# Editing a nanobody against a bacterial PTS EIIA type-4 domain-containing protein

Target, a PTS EIIA type-4 domain-containing protein: MVGVIVVTHCRLGEELIAAAKLVVGEELKQFQSVSIDPREGSEEIRNKIIAAIRRVEGRGGILILTDMYGGTPSNISLSFLEEKRIEVITGVNLPMLLKLATYQDNMDLESLAAFITDYGQRNINLASEVLKKRVEKK

Starting nanobody, numbered sequentially along the chain: QVQLVESGGGLVQAGGSLRLSCAASGSTSRIIVMGWYRQAPGKQRDFLAVITYSGITIYADSVKGRFTISRDNAKNTAYLQMNSLKVEDTAVYYCAAVPDGPRHPQYWGQGTQVTVSS

Predicted structure:
């Protein structure tokens, strides 16, 4: 099973996991969040991520989801790419977590990372463009 | 049950090229990820490349720039274009596929041998 760690500024990751549990209607196995306080140094944040990695077991690898590209959560998470079987996806959204709850045990790490990236992007829509396409199909 | 059939393997000289194909059949849902892996004798199976239905790709660093994965969604077929082949690329190459659905396993082909001679 691929372990999932959501690393975000503030409690964003905790709240995304809570929302996903509400929608799925059950506990999410092998999910952890890491909340980053602006007063924490890089080493403190790194140690929290290491502790989260240990808690998720991650026998199929670890997928780290971060809130934004180029922020502290992303930069520190990217430093782990070389140490273990770890992939990092930035720009976490709720659709990604919902899909992970279903597919976490069905794929290897690289397939899961590619699929969740694709799925997360495909679930961002400009509603006016979706509506325009439905009208034009008629 | 999804069946995967690889083709295009063979013997090639170093510096040469091969194109592998993997045709998937028997799936009642679309195939959301297809991938290529290889296993050299006495080694574990190595990840090479994956491609999603919409075309997002990931490559192993060892083959980035030399190998290109692609797919034809209408035919449920994935391709691996292998250029600038090296002796160390000698292995059995496996295709993998994941159908859409919560309980589908990752399916594997039987493999095709690629041998690169100096």
């Amino acid at each position: 099973m691929v372990g999932v760690i959501v690393v975000t500024h503030c409690r964003l990751g905790e709240e995304l996991i809570a929302a996903a549990k509400l929608v799925v209607g059950e506990e999410l196995k092998q999910f952890q969040s890491v909340s980053i306080d602006p007063r924490e140094g890089s080493e403190e944040i790194r140690n929290k991520i290491i502790a989260a990695i240990r808690r998720v077991e991650g026998r199929g690898g670890i997928l780290i989801l971060t809130d934004m590209y180029g922020g502290t959560p992303s930069n520190i998470s990217l430093s782990f790419l070389e140490e273990k079987r770890i992939e990092v996806i930035t720009g976490v959204n709720l659709p990604m977590l919902l899909k992970l709850a279903t597919y976490q045990d069905n794929m290897d790490l690289e397939s899961l990372a590619a699929f969740i990236t694709d799925y997360g992007q495909r679930n961002i829509n400009l509603a006016s463009e979706v509506l325009k396409k439905r009208v034009e199909k008629k | 049950q999804v069946q995967l059939v690889e083709s295009g393997g063979g013997l090639v000289q170093a510096g040469g090229s091969l194109r592998l194909s993997c045709a998937a059949s028997g799936s009642t849902s679309r195939i959301i990820v297809m991938g290529w892996y290889r296993q050299a004798p006495g080694k574990q199976r190595d990840f090479l490349a994956v491609i999603t239905y919409s075309g997002i790709t990931i490559y192993a660093d060892s083959v980035k720039g030399r190998f290109t994965i692609s797919r034809d969604n209408a035919k449920n077929t994935a391709y691996l274009q292998m250029n600038s082949l090296k002796v160390e690329d000698t292995a059995v190459y496996y295709c993998a596929a994941v159908p859409d659905g919560p309980r589908h396993p990752q399916y594997w082909g039987q493999g095709t041998q690629v041998t690169v001679s100096s």

All structures and binding effects below were computed, not measured, and should be read as predictions.

## 1. Tyr53Phe, Ile56Gly and Pro105Leu

The starting nanobody served as the first template. In CDR2, Tyr53 grazed target Asp118 and Ile56 lay against target Thr117 and Asp118; in CDR3, Pro105 brushed target Asn106. Computed binding fell sharply, and the mutant could not be placed reliably. Removing the Ile56 side chain may have cost useful packing, although the edits were not separated.

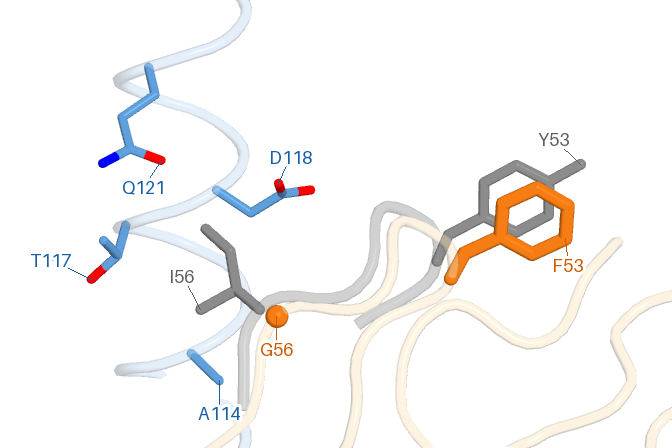
Ile56Gly and Tyr53Phe near target Thr117 and Asp118, with old side chains gray, new ones orange and target residues blue. Throughout, dashed lines are the polar contacts of just the one model drawn; a bond that most other predictions lack is treated as absent in the text.

## 2. Thr52Arg and Ile56Thr

Thr52 in CDR2 touched target Ala114 and hydrogen-bonded to target Asp118, which Ile56 also contacted. Computed binding went far down. No dependable pose emerged. Arginine could in principle pair with aspartate, but was perhaps too long for this position.

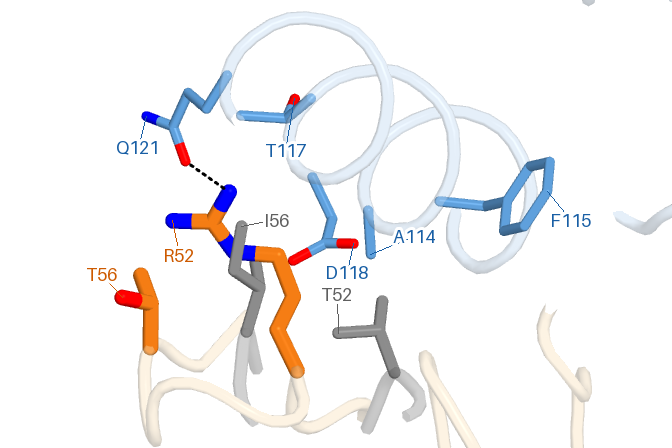
Thr52Arg and Ile56Thr near target Ala114, Thr117 and Asp118.

## 3. Thr52Ile, Ser54Thr and Pro102Gly

Thr52 and Ser54 both hydrogen-bonded to target Asp118, while the backbone of Pro102 in CDR3 bonded to target Asn106. The mutant showed a large drop in computed binding and had no settled position on the target. Isoleucine lacks a hydroxyl to offer the aspartate, which may have contributed.

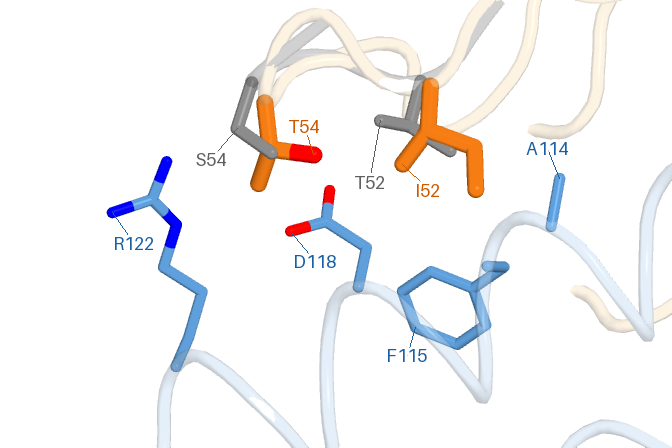
Thr52Ile and Ser54Thr, overlaid on the template's pose, near target Ala114 and Asp118.

## 4. Val33Ile

Val33 in CDR1 rested against Ser111 and Phe115 on a target helix. This single edit sent computed binding steeply down. Isoleucine kept the same partners, so the contacts did not explain the loss; the site may have been too tight for an extra carbon.

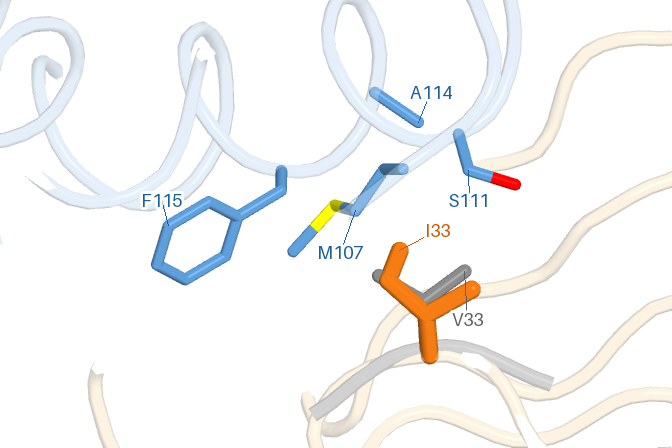
Val33Ile beside target Ser111 and Phe115.

## 5. Val33Leu, Ser54Tyr and Ile56Ser

These edits replaced Val33, which met target Ser111 and Phe115, and both Ser54 and Ile56, which met target Asp118. Computed binding dropped heavily, with no credible pose. Crowding at position 33 would fit the previous mutant, but the CDR2 edits could also have mattered.

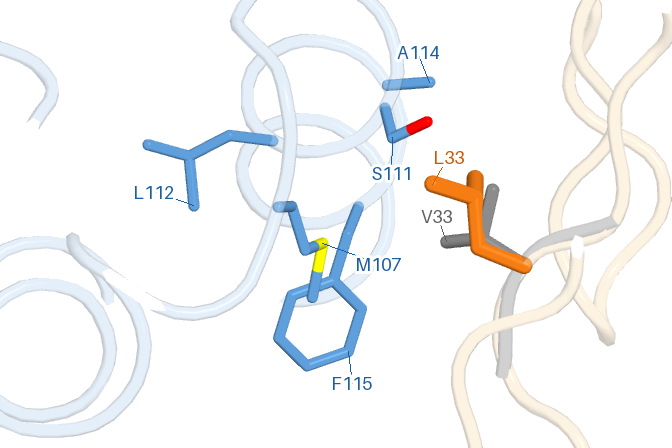
Val33Leu, overlaid on the template's pose, near target Ser111 and Phe115.

## 6. His104Trp

His104 in CDR3 made a backbone hydrogen bond to target Asn106. With tryptophan there, computed binding went down. The new ring reached target Lys99, Tyr103, Met107 and Phe115, but Tyr103 lost its contacts with binder Ile32, Asp100 and Gly101. The bulky side chain apparently displaced interactions worth more than those it added.

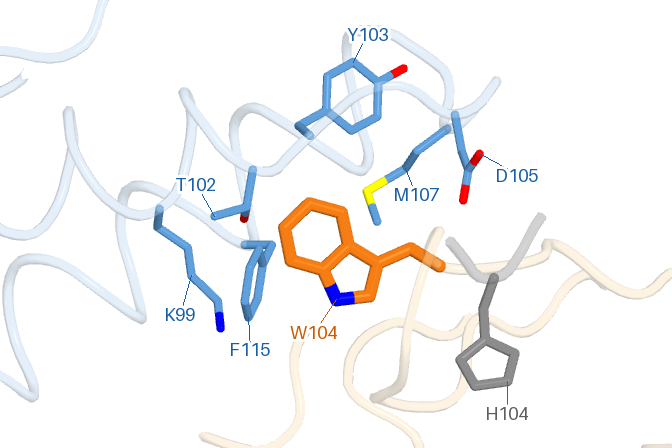
His104Trp among target Lys99, Tyr103, Met107 and Phe115.

## 7. Ile32Leu and Val33Ile

In CDR1, Ile32 sat against target Tyr103 and Phe115, and Val33 against target Ser111 and Phe115. A large fall in computed binding followed, and the pose was uncertain. Val33Ile had been damaging alone, so little could be inferred about Ile32Leu.

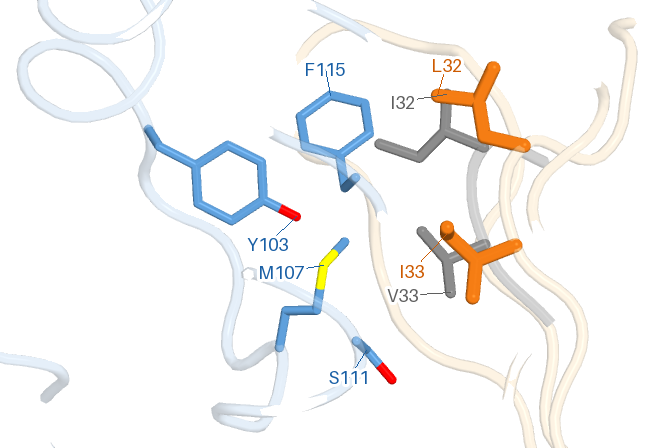
Val33Ile and Ile32Leu near target Tyr103, Ser111 and Phe115.

## 8. Ile56Gln and Pro105His

Ile56 covered target Thr117 and Asp118, whereas Pro105 had only slight contact with target Asn106. Computed binding declined. Gln56 still touched Asp118 and gained a hydrogen bond to target Gln121, but left Thr117; His105 remained peripheral. An exposed polar bond may have been a poor exchange for nonpolar packing.

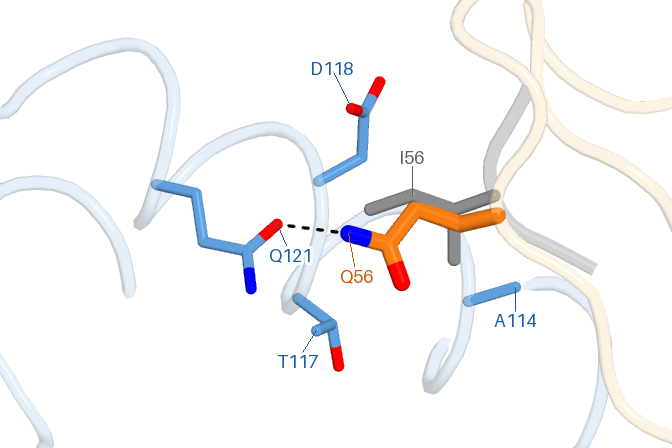
Ile56Gln near target Thr117, Asp118 and Gln121.

## 9. Tyr53Val, Pro99Ser and Gly101Tyr

Tyr53 skimmed target Asp118. In CDR3, Pro99 had no consistent partner and the Gly101 backbone bonded to target Tyr103. Computed binding was essentially unchanged, and the template was retained. Tyr101 kept the backbone bond and Ser99 added another to Tyr103. However, binder Ile32 lost Tyr103, and binder Val33 and Val50 lost target Ser111, so gains and losses may have cancelled.

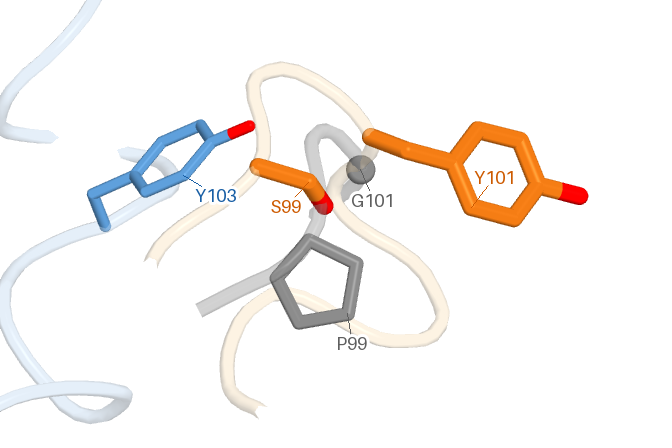
Gly101Tyr and Pro99Ser beside target Tyr103.

## 10. Val50Leu, Ile56Phe and His104Tyr

Val50 in CDR2 touched target Ser111, Ile56 touched target Thr117 and Asp118, and His104 bonded to target Asn106. Computed binding went down markedly, and no trustworthy complex was obtained. Every edit enlarged a side chain at the interface, suggesting overcrowding.

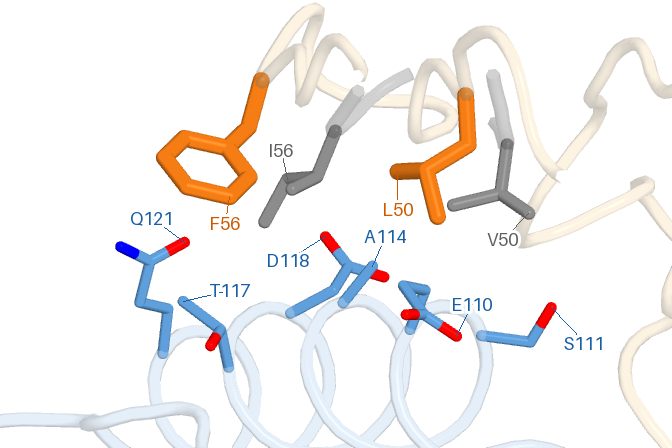
Ile56Phe and Val50Leu near target Ser111, Thr117 and Asp118.

## 11. His104Pro

This edit again replaced the CDR3 histidine whose backbone bonded to target Asn106. Computed binding went up, and the mutant became the template. Pro104 gave up that bond and settled against target Tyr103. Binder Arg103 gained a salt bridge to target Asp105, while binder Val33 reached target Met107 and binder Val50 reached target Glu110. The compact, rigid proline probably held the loop in a better-fitting shape.

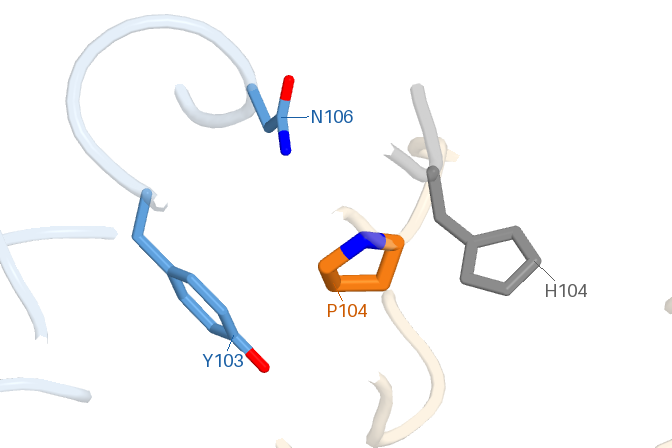
His104Pro beside target Tyr103 and Asn106.

## 12. Ser54Val, Ile58Leu and Val98Leu

Ser54 hydrogen-bonded to target Asp118, Ile58 in CDR2 lay on target Glu110, Ala113 and Ala114, and Val98 in CDR3 met target Met107. Computed binding sank far below that of the template, leaving the pose unresolved. Either leucine may have fitted poorly, and valine removed a hydroxyl, but no single cause could be assigned.

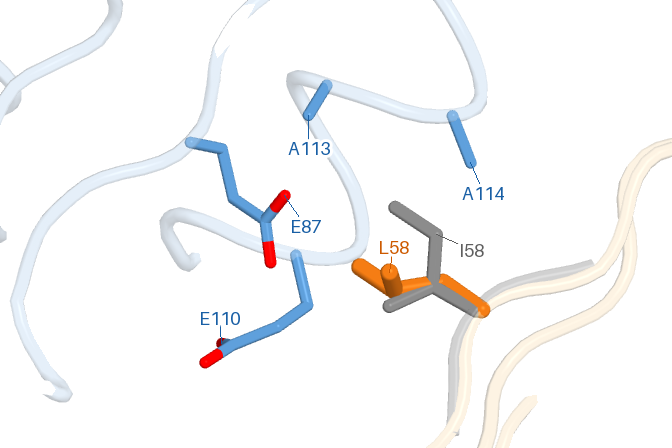
Ile58Leu, overlaid on the template's pose, near target Glu110, Ala113 and Ala114.

## 13. Asp100Glu and Pro105Tyr

In the Pro104 template, Asp100 only grazed target Tyr103, and Pro105 had no regular target contact. Computed binding rose, and both edits were carried forward. Neither new side chain engaged the target appreciably. Instead, binder Pro104 extended its packing to target Asn106 and Met107, and binder Ser54 gained a backbone bond to target Asp118, although the new Arg103 salt bridge and Val33 contact disappeared. The benefit was probably indirect, through the shape of CDR3.

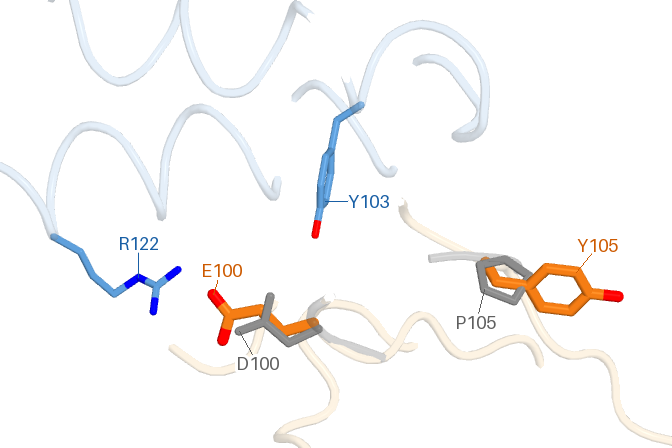
Asp100Glu and Pro105Tyr with target Tyr103 and Arg122.

## 14. Ser54Tyr and Pro102Leu

Ser54 bonded to target Asp118 through both backbone and side chain, and Pro102 lightly touched target Thr102 and Tyr103. Computed binding held about level, so the template stayed. Tyr54 kept the backbone bond and packed against Asp118 and target Arg122, while Leu102 remained marginal. That packing may have offset the loss of the serine's side-chain bond and of a bond from binder Tyr37 to target Ser111.

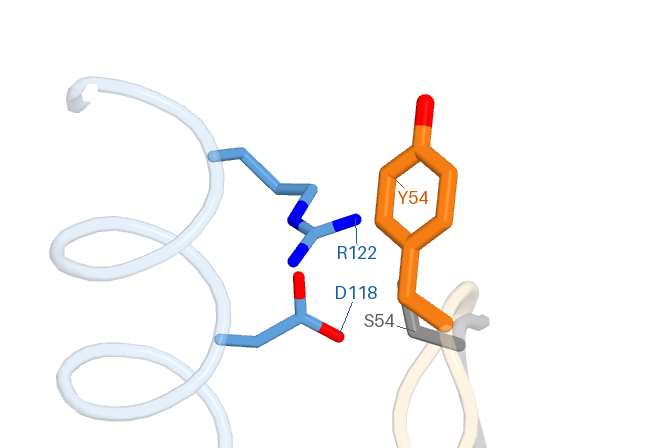
Ser54Tyr beside target Asp118 and Arg122.

## 15. Glu100Tyr and Pro104Asn

Glu100 brushed target Tyr103, and Pro104 nestled against target Tyr103, Asn106 and Met107. The pair drove computed binding down substantially. Tyr100 made only glancing contacts, Asn104 no longer reached Asn106, and binder Ser54 lost its backbone bond to target Asp118. Giving up the proline's rigidity was a plausible cause, though the tyrosine could have contributed.

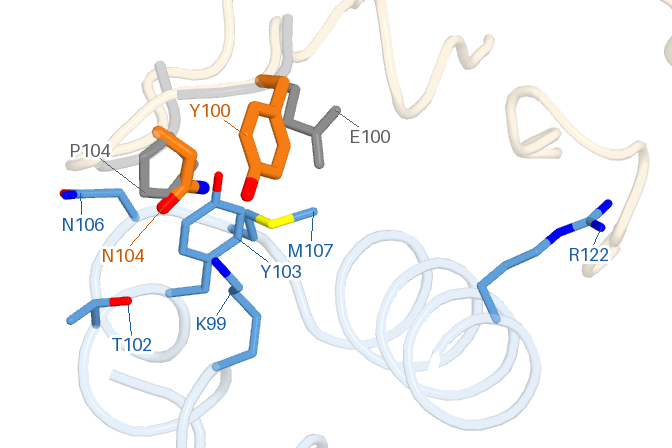
Pro104Asn and Glu100Tyr near target Tyr103, Asn106 and Met107.

## 16. Thr52Ser, Ile58Lys and Gln106Met

Thr52 touched target Ala114 and bonded to target Asp118, Ile58 contacted target Glu110, Ala113 and Ala114, and Gln106 in CDR3 grazed target Asp108. Computed binding went up, and all three edits were kept. Ser52 preserved the Asp118 bond, and the backbone of binder Tyr53 added another. Lys58 lay along Glu110 and formed a salt bridge with target Glu87, while Met106 stayed peripheral. Charge pairing with this acidic patch probably helped, but no edit was tested alone.

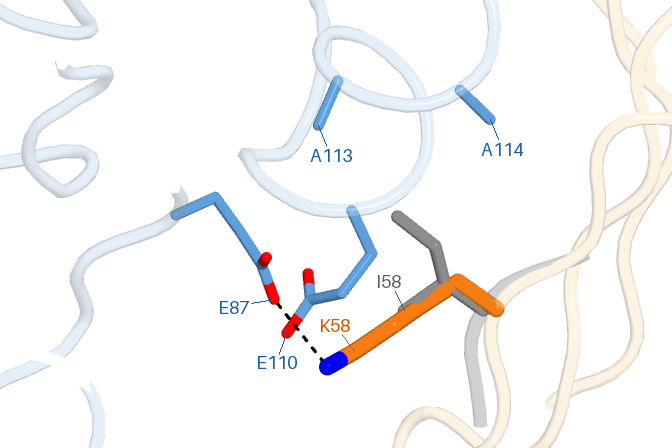
Ile58Lys near target Glu87, Glu110, Ala113 and Ala114.

## The resulting design and what the target favors

The best design was mutant 16, which combined Thr52Ser, Ile58Lys, Asp100Glu, His104Pro, Pro105Tyr and Gln106Met. Its computed binding was far above that of the starting nanobody, and its interface was modeled with confidence.

Final sequence: QVQLVESGGGLVQAGGSLRLSCAASGSTSRIIVMGWYRQAPGKQRDFLAVISYSGITKYADSVKGRFTISRDNAKNTAYLQMNSLKVEDTAVYYCAAVPEGPRPYMYWGQGTQVTVSS

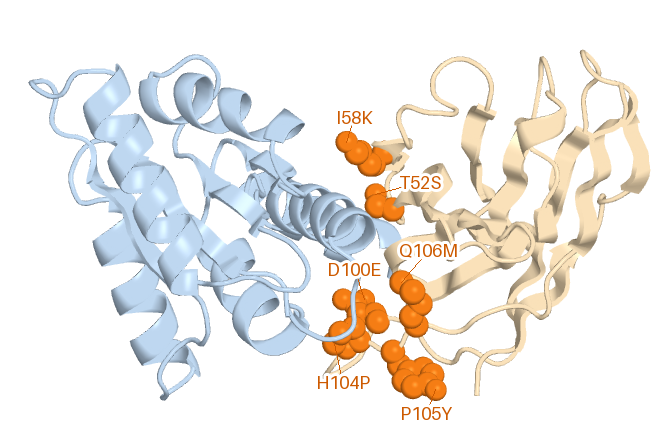
The final complex, with the target pale blue, the binder pale orange and side chains that differ from the start as orange spheres.

The predictions favored a close fit along the target helix spanning Glu110 to Asp118. Binder Ile32, Val33, Val50 and Ile56 supplied branched nonpolar side chains, supported by framework Phe47 on target Glu110 and framework Tyr37 bonding to target Asp108 and Ser111. Target Asp118 was best served by a small hydroxyl side chain at binder position 52 and hydrogen bonds from positions 53 and 54, the latter also tolerating tyrosine. Lysine at binder position 58 appeared to suit target Glu87 and Glu110.

In CDR3, the predictions favored proline at position 104 against target Tyr103, Asn106 and Met107, together with Val98 on Met107 and a backbone bond from position 101 to Tyr103. They argued against enlarging binder Val33 or placing tryptophan at 104. Less directly, because those edits came in groups, they also argued against bulky residues at 52 and against replacing Ile56.